Nanobody mutations against the helical face of ComFB

The site posed a problem of mixed chemistry: a binder had to cover a patch of isoleucine, alanine and tyrosine side chains while accommodating the acids, lysines and glutamine scattered around it. Burying nonpolar surface is generally favorable, but burying a polar group without a partner is costly. The target was competence protein ComFB from Bacillota, possibly a single domain of it, and the binder was a nanobody (VHH) of 119 residues. Every structure, and every gain or loss reported here, was a computational estimate rather than a measurement.

Target sequence: MLMNYMEEIVSRYLDKILKDPEYASICKCNFCKDDIKAMALNNLNPFYITTKRGEVYAEYSSYEIQHQAEIIKEVIKAAEFVSLHPNH

Starting nanobody: EVQLQESGGGLVQAGGSLRLSCAASGRTSGILLMGWFRQAPGKEREFVAEISRVGGITYYADSVKGRFTISRDNAKNTVYLQMNSLKPEDTAVYYCAARLIEGDYFDYWGQGTQVTVSS

Co-folded model of the target and the binder:
Amino acid sequence: MLMNYMEEIVSRYLDKILKDPEYASICKCNFCKDDIKAMALNNLNPFYITTKRGEVYAEYSSYEIQHQAEIIKEVIKAAEFVSLHPNH
Amino acid sequence: EVQLQESGGGLVQAGGSLRLSCAASGRTSGILLMGWFRQAPGKEREFVAEISRVGGITYYADSVKGRFTISRDNAKNTVYLQMNSLKPEDTAVYYCAARLIEGDYFDYWGQGTQVTVSS
């Protein structure tokens, strides 16, 4: 199955960031979450992979660690932007 | 500037536990990631674990996954490494490191703390 692994990473990072007390005021509805994810993904390079039954290989973890700082920065920027421009 | 100070190292028997601490001082609000690296005699320094300041996002080296836990206390600007089920091959100097939001790498390092695991 072809997938953009960056979508998985961004989704996990957003869930953790929204639990942080500093970000407690940001809307957690599915619409706002999708807006945040879309904005972050549009500012990150995709990482397309093929998987069988969702198996994640060690080299994918190395990619995630190598790019962690950029991914965190883009998710935070997107969360802050959407919080100022909610669509609901 | 960021200064890092490790503590908690020592001698422990195989199967035992230790908890390392790393206190950060200075411009701590600019820290993006804090982590632990280790260096055994005659070997290259290797990554052990890291945690983000926001969100508490963690990663571990495969060799320590399931045995070591990194955690943070942002109010104290401190990260911890709980090391369980220690093995002689975990013997090393453990270094705390920090990466700033504006930095490309882990640019700040502590002095290191010795961990020795006897068989």

Residues were numbered sequentially along each chain, not by an antibody scheme. The site comprised helical target residues Tyr13, Lys16 and Ile17, a helical stretch running through Glu64 to Ile76, and a loop bearing Asp20, Glu22 and Tyr23. The nanobody met it mainly with CDR2, flanked by CDR1, CDR3 and framework Arg72. A script chose the mutations, and each variant was built on and compared with the best design so far, called the template. All mutations were in the nanobody.

The first variant was V54A/R99P. Val54 in CDR2 rested against the target's Ile17, Asp20, Tyr23 and Ile76, while Arg99 in CDR3 only grazed target Ala69. The variant was far inferior by the score, and no reliable complex was predicted. Alanine may have left a nonpolar hollow underfilled, or proline may have distorted CDR3; the two effects could not be separated.

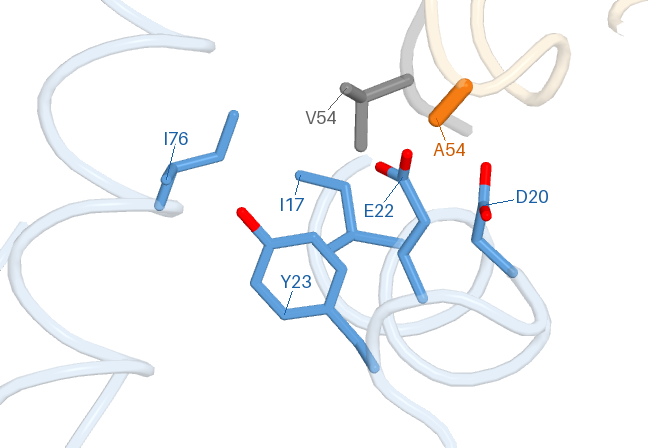
V54A, laid onto the template's pose near target Ile17, Asp20, Tyr23 and Ile76, with the old side chain gray, the new one orange and target residues blue. Only one of the repeated predictions is pictured each time, with dashes for its possible hydrogen bonds; the text counts only contacts that most of the models share.

S52F replaced a small CDR2 residue that lay just within reach of the target's Gln68 and Ile72. By the score it was far inferior to the template. The model could not place the nanobody with confidence, suggesting that the serine's slight contact did not mean there was room for a ring.

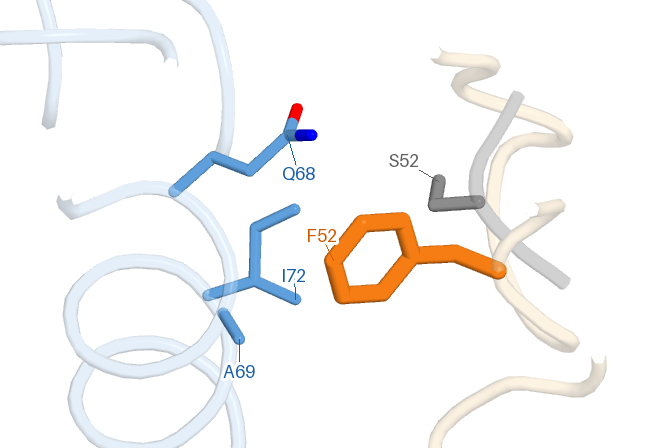
S52F beside target Gln68, Ala69 and Ile72.

V54I added one carbon to the valine that sat among target Ile17, Asp20, Tyr23 and Ile76. This variant proved far superior by the score and became the template. Ile54 touched the same four residues, so the gain probably came from filling the existing hollow more completely. Isoleucine keeps valine's branching near the backbone while reaching slightly farther.

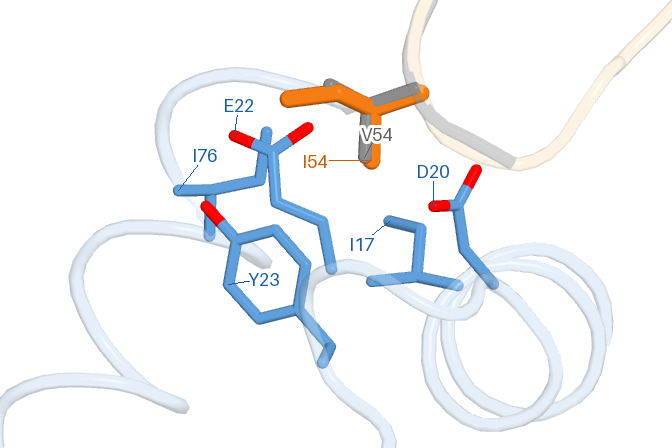
V54I among target Ile17, Asp20, Tyr23 and Ile76.

E50Y/S52H put aromatic rings at two CDR2 positions. Glu50 had brushed the target's Ile65 and Gln68, and Ser52 had brushed Gln68 and Ile72. The pair was far inferior by the score and yielded no dependable pose. Crowding at position 52 would agree with S52F, although Tyr50 could also have been responsible.

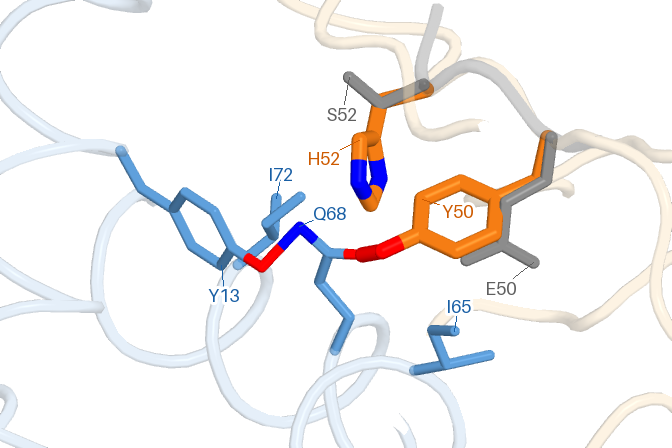
E50Y/S52H near target Tyr13, Ile65, Gln68 and Ile72.

Y59H changed a well-connected CDR2 residue: Tyr59 hydrogen-bonded to target Tyr13 and Glu64 and lay against both, as well as Ile65 and Gln68. The score rated the variant inferior, and the template stayed. His59 kept all those contacts and added a hydrogen bond to Gln68. Elsewhere, binder Ile57 gained contact with target Ile17, while binder Leu33 lost its contact with Gln68. The contacts did not clearly explain the decline, but an extra hydrogen bond was evidently no guarantee of improvement.

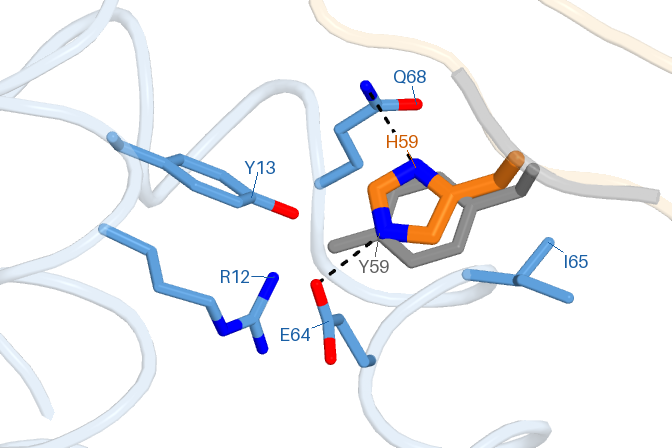
Y59H with target Tyr13, Glu64, Ile65 and Gln68.

G55D/Y59W altered that same tyrosine along with Gly55 in CDR2, whose backbone hydrogen-bonded to the target's Asp20. The result was far inferior by the score, with no trustworthy binding geometry. Asp55 would have brought a negative charge close to Asp20, and tryptophan might have been too broad for the tyrosine's place. Either could have sufficed.

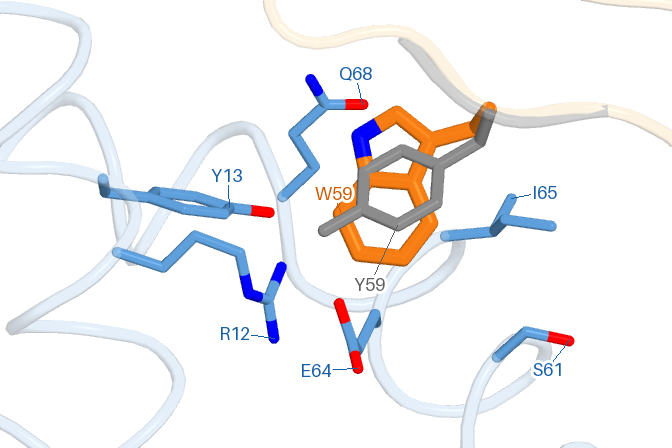
Y59W, overlaid on the template's pose near target Tyr13, Glu64, Ile65 and Gln68.

I54K put a positive charge where Ile54 contacted target Ile17, Asp20, Tyr23 and Ile76. It came out far inferior by the score, and the predicted placement became uncertain. Although Asp20 offered a possible salt bridge, the other neighbors were largely nonpolar. Lysine probably paid for burying its charge while also giving up the compact fit of isoleucine.

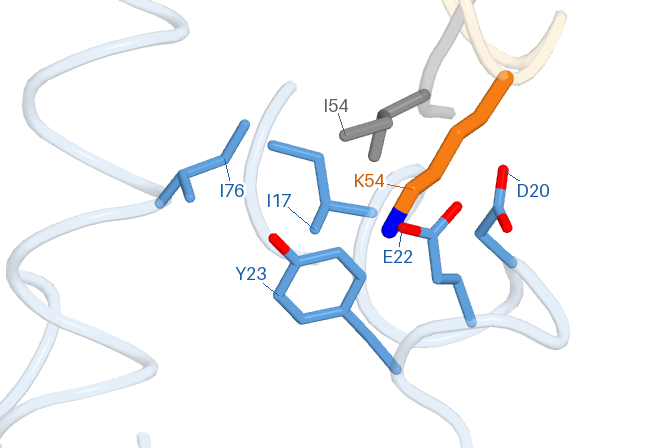
I54K, superimposed on the template's pose among target Ile17, Asp20, Tyr23 and Ile76.

L33Y exchanged a CDR1 leucine that leaned on the target's Gln68 for a larger aromatic residue. By the score, the variant was far inferior. No convincing complex emerged, perhaps because the long, rigid ring could not fit the space that leucine occupied against the helix.

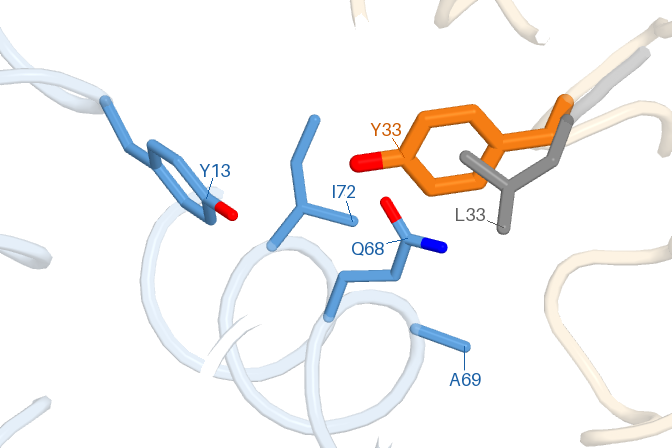
L33Y near target Gln68, Ala69 and Ile72.

In E50Q/G55H, one mutation neutralized Glu50, which lightly touched target Ile65 and Gln68, and the other added a ring at Gly55, the backbone partner of target Asp20. This combination was far inferior by the score and had no well-defined pose. A side chain at 55 may have disturbed the close approach to Asp20, but the effect of Gln50 was not isolated.

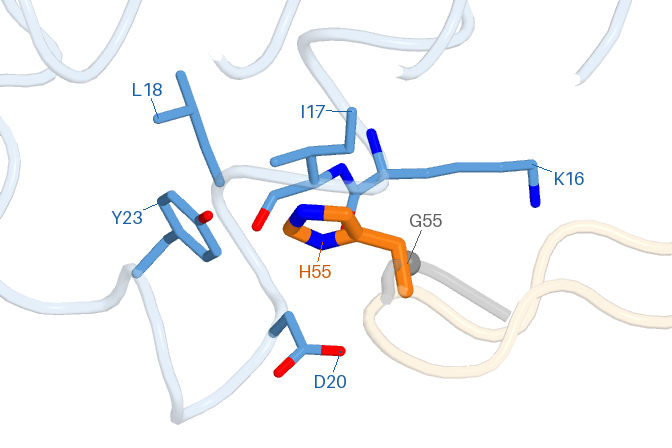
G55H, laid onto the template's pose near target Lys16, Ile17 and Asp20.

L33N swapped the leucine against target Gln68 for a polar residue of similar shape. The score placed it far below the template, again without a credible pose. Asparagine could in principle have paired with glutamine, but taken with L33Y, the result suggested that this position needed both leucine's moderate size and its nonpolar surface.

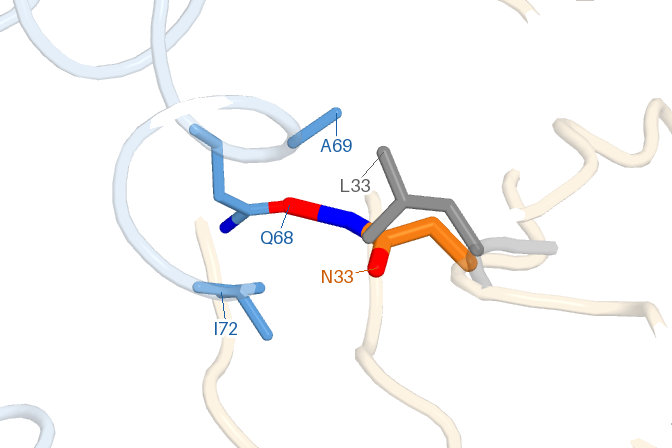
L33N beside target Gln68, Ala69 and Ile72.

E50T/Y59H shortened and neutralized Glu50, with its marginal contacts to target Ile65 and Gln68, and replaced Tyr59, the hydrogen-bond partner of target Tyr13 and Glu64. The variant was superior by the score, and both mutations entered the template. Thr50 hydrogen-bonded to Gln68, and His59 made the same contacts as in the single mutant. Binder Ile57 picked up target Ile17 but lost a backbone hydrogen bond to Gln68.

Since Y59H alone had been inferior, E50T made the difference in the histidine background. It probably helped by giving Gln68 a short, neutral partner and removing an acid from the interface. Threonine was not tested alongside Tyr59, so whether the histidine contributed anything remained unknown.

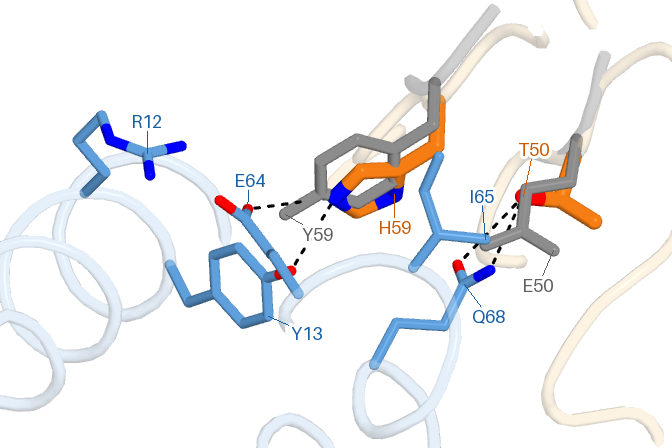
E50T/Y59H with target Tyr13, Glu64, Ile65 and Gln68.

I57Y enlarged a CDR2 residue that nestled among the target's Tyr13, Lys16, Ile17 and Ile72. It was far inferior by the score, and the model no longer settled on a reliable complex. Isoleucine had bridged two helical segments there, and a flat ring with a polar tip likely matched that groove poorly.

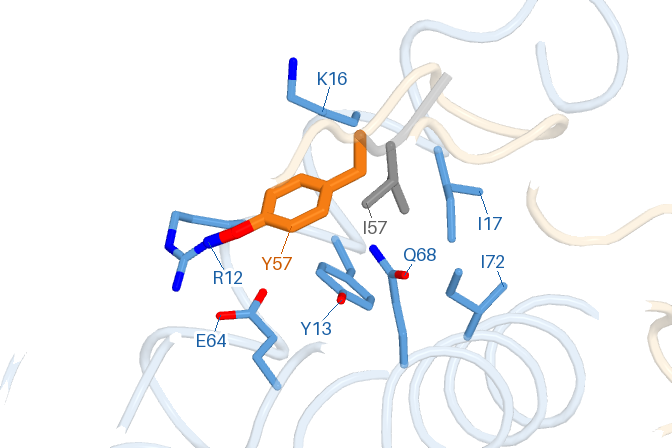
I57Y among target Tyr13, Lys16, Ile17 and Ile72.

S52T added a methyl group to Ser52, which in this template only skimmed target Ile72. The variant was inferior by the score. Thr52 made no persistent contact with the target, binder Leu33 came away from Gln68, and binder Ile57 came away from Ile17 and Ile72. Even this small addition seemed to displace neighboring residues, consistent with the larger losses in variants carrying a ring at 52.

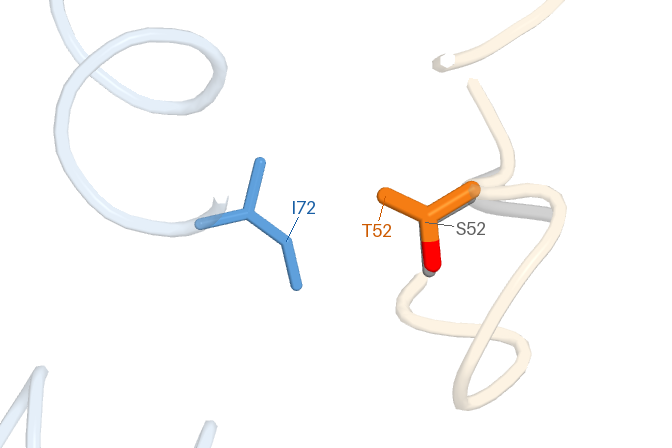
S52T near target Ile72.

I57T/G103D placed a smaller, polar residue where Ile57 met target Tyr13, Lys16, Ile17 and Ile72, and an acid at Gly103 in CDR3, which had slight contact with target Lys73. By the score this pair was far inferior, and its pose was unreliable. Any attraction between Asp103 and Lys73 did not rescue it. Lost nonpolar packing at 57 and lost glycine flexibility at 103 were both plausible causes.

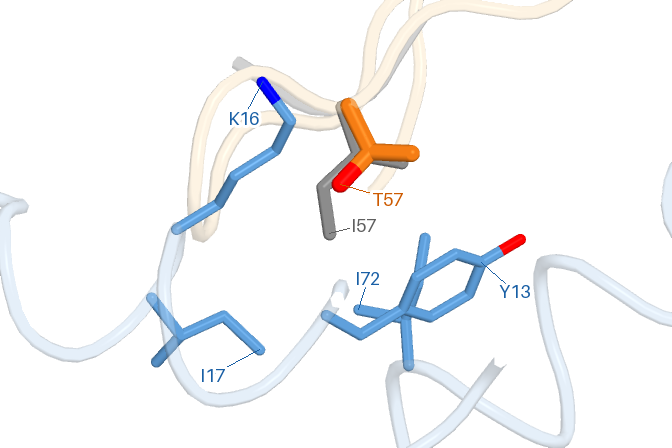
I57T, overlaid on the template's pose near target Tyr13, Lys16, Ile17 and Ile72.

R99Y replaced the CDR3 arginine, which by then lay against target Ala69 with its positive charge close to target Lys73. The score rated this variant superior, and it became the template. Tyr99 kept the contact with Ala69. The likely benefit was relief of the repulsion from Lys73, with a neutral ring still covering the small alanine.

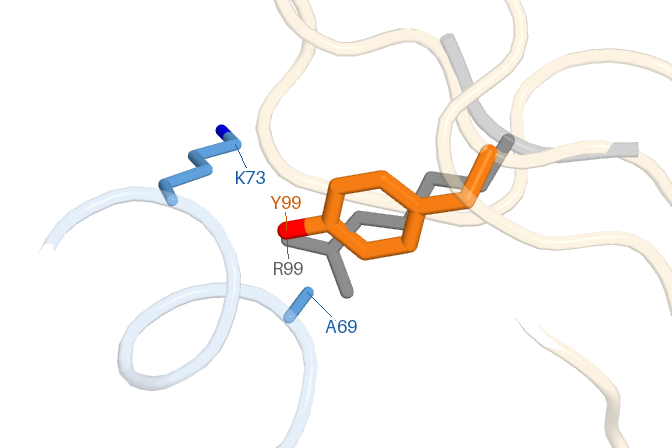
R99Y beside target Ala69 and Lys73.

G55E gave a flexible acidic side chain to the glycine whose backbone bonded to target Asp20. It was inferior by the score. The backbone hydrogen bond survived and binder Ile54 gained contact with target Lys16, but the salt bridge from binder Arg72 to Asp20 disappeared. So did the contacts of binder Leu32 with Ile72 and binder Ile57 with Ile17. The added bulk probably shifted the nanobody, and the charge may also have interfered with the salt bridge.

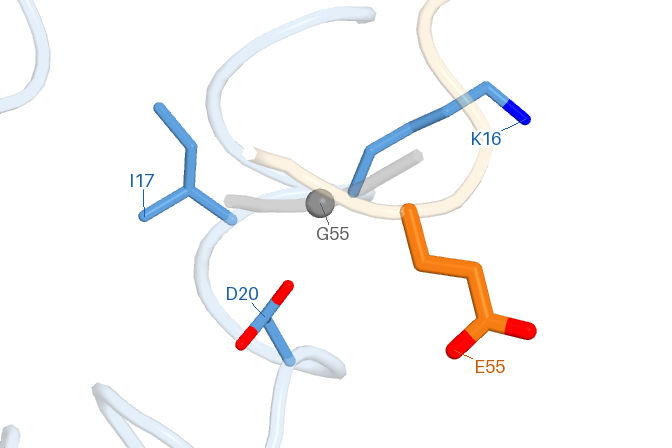
G55E near target Lys16, Ile17 and Asp20.

L32F introduced a ring in CDR1 where Leu32 covered the target's Ala69, Ile72 and Lys73. This variant was inferior to the template by the score. Phe32 touched the same three residues, so the contacts did not account for the loss. Leucine may simply have followed the helix surface better.

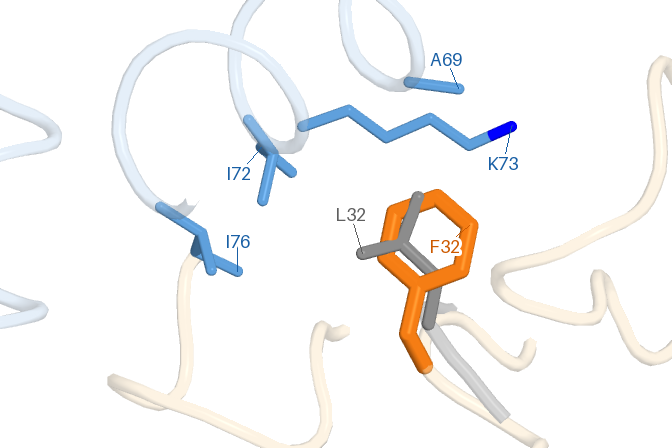
L32F against target Ala69, Ile72 and Lys73.

G55Y placed a large neutral side chain at the backbone contact between Gly55 and target Asp20. The score showed it to be far inferior, and no stable placement was predicted. Every variant that replaced this glycine had lost ground, whether the new residue was charged or not. That pointed to limited space, or to a backbone conformation that glycine adopts most easily.

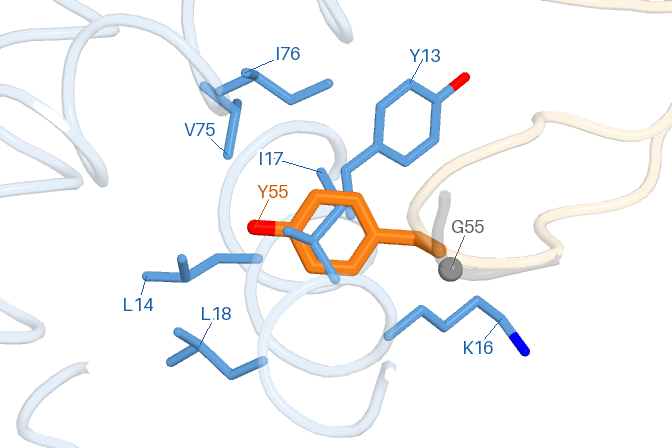
G55Y, superimposed on the template's pose near target Lys16, Ile17 and Ile76.

The best design overall was the template carrying E50T/V54I/Y59H/R99Y. It was far superior to the starting nanobody by the score, and its interface was predicted with confidence, although actual binding remained untested.

Final nanobody: EVQLQESGGGLVQAGGSLRLSCAASGRTSGILLMGWFRQAPGKEREFVATISRIGGITHYADSVKGRFTISRDNAKNTVYLQMNSLKPEDTAVYYCAAYLIEGDYFDYWGQGTQVTVSS

In its model, the binder's Arg53 and Arg72 formed salt bridges with target Glu22 and Asp20, framework Phe47 rested on Ile65, and the backbones of Ile101 and Gly103 hydrogen-bonded to Lys73. His59 still lay against Tyr13, Glu64, Ile65 and Gln68, but retained a hydrogen bond only to Tyr13.

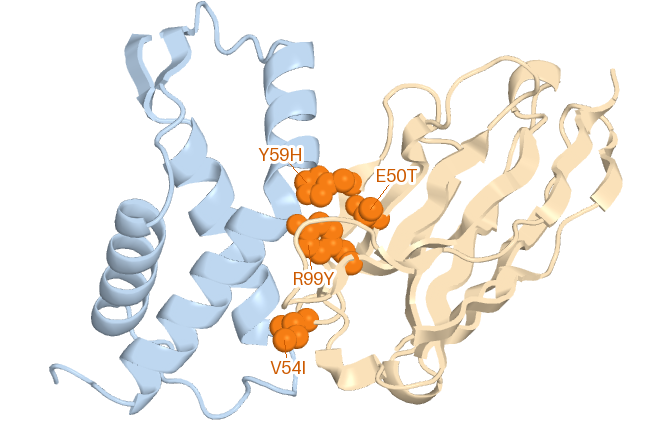
The final complex, with the target pale blue, the nanobody pale orange and the side chains that differ from the start as orange spheres.

Overall, the predictions favored closely fitting aliphatic side chains at the center of this site: isoleucine at binder position 54 against target Ile17, Tyr23 and Ile76, isoleucine at 57 between Tyr13 and Ile72, and leucines at 32 and 33 along the helix from Gln68 to Lys73. Around that core they favored a short, neutral hydrogen-bonding residue at 50 for Gln68, paired with histidine at 59, and neutral tyrosine at 99 near Lys73. The arginines facing the acidic loop were retained throughout, though never varied. The predictions argued against anything larger than serine at 52 or glycine at 55, aromatic rings at 32, 33 or 57, a polar residue at 33, and a positive charge in the hollow at 54 or beside the target's Lys73.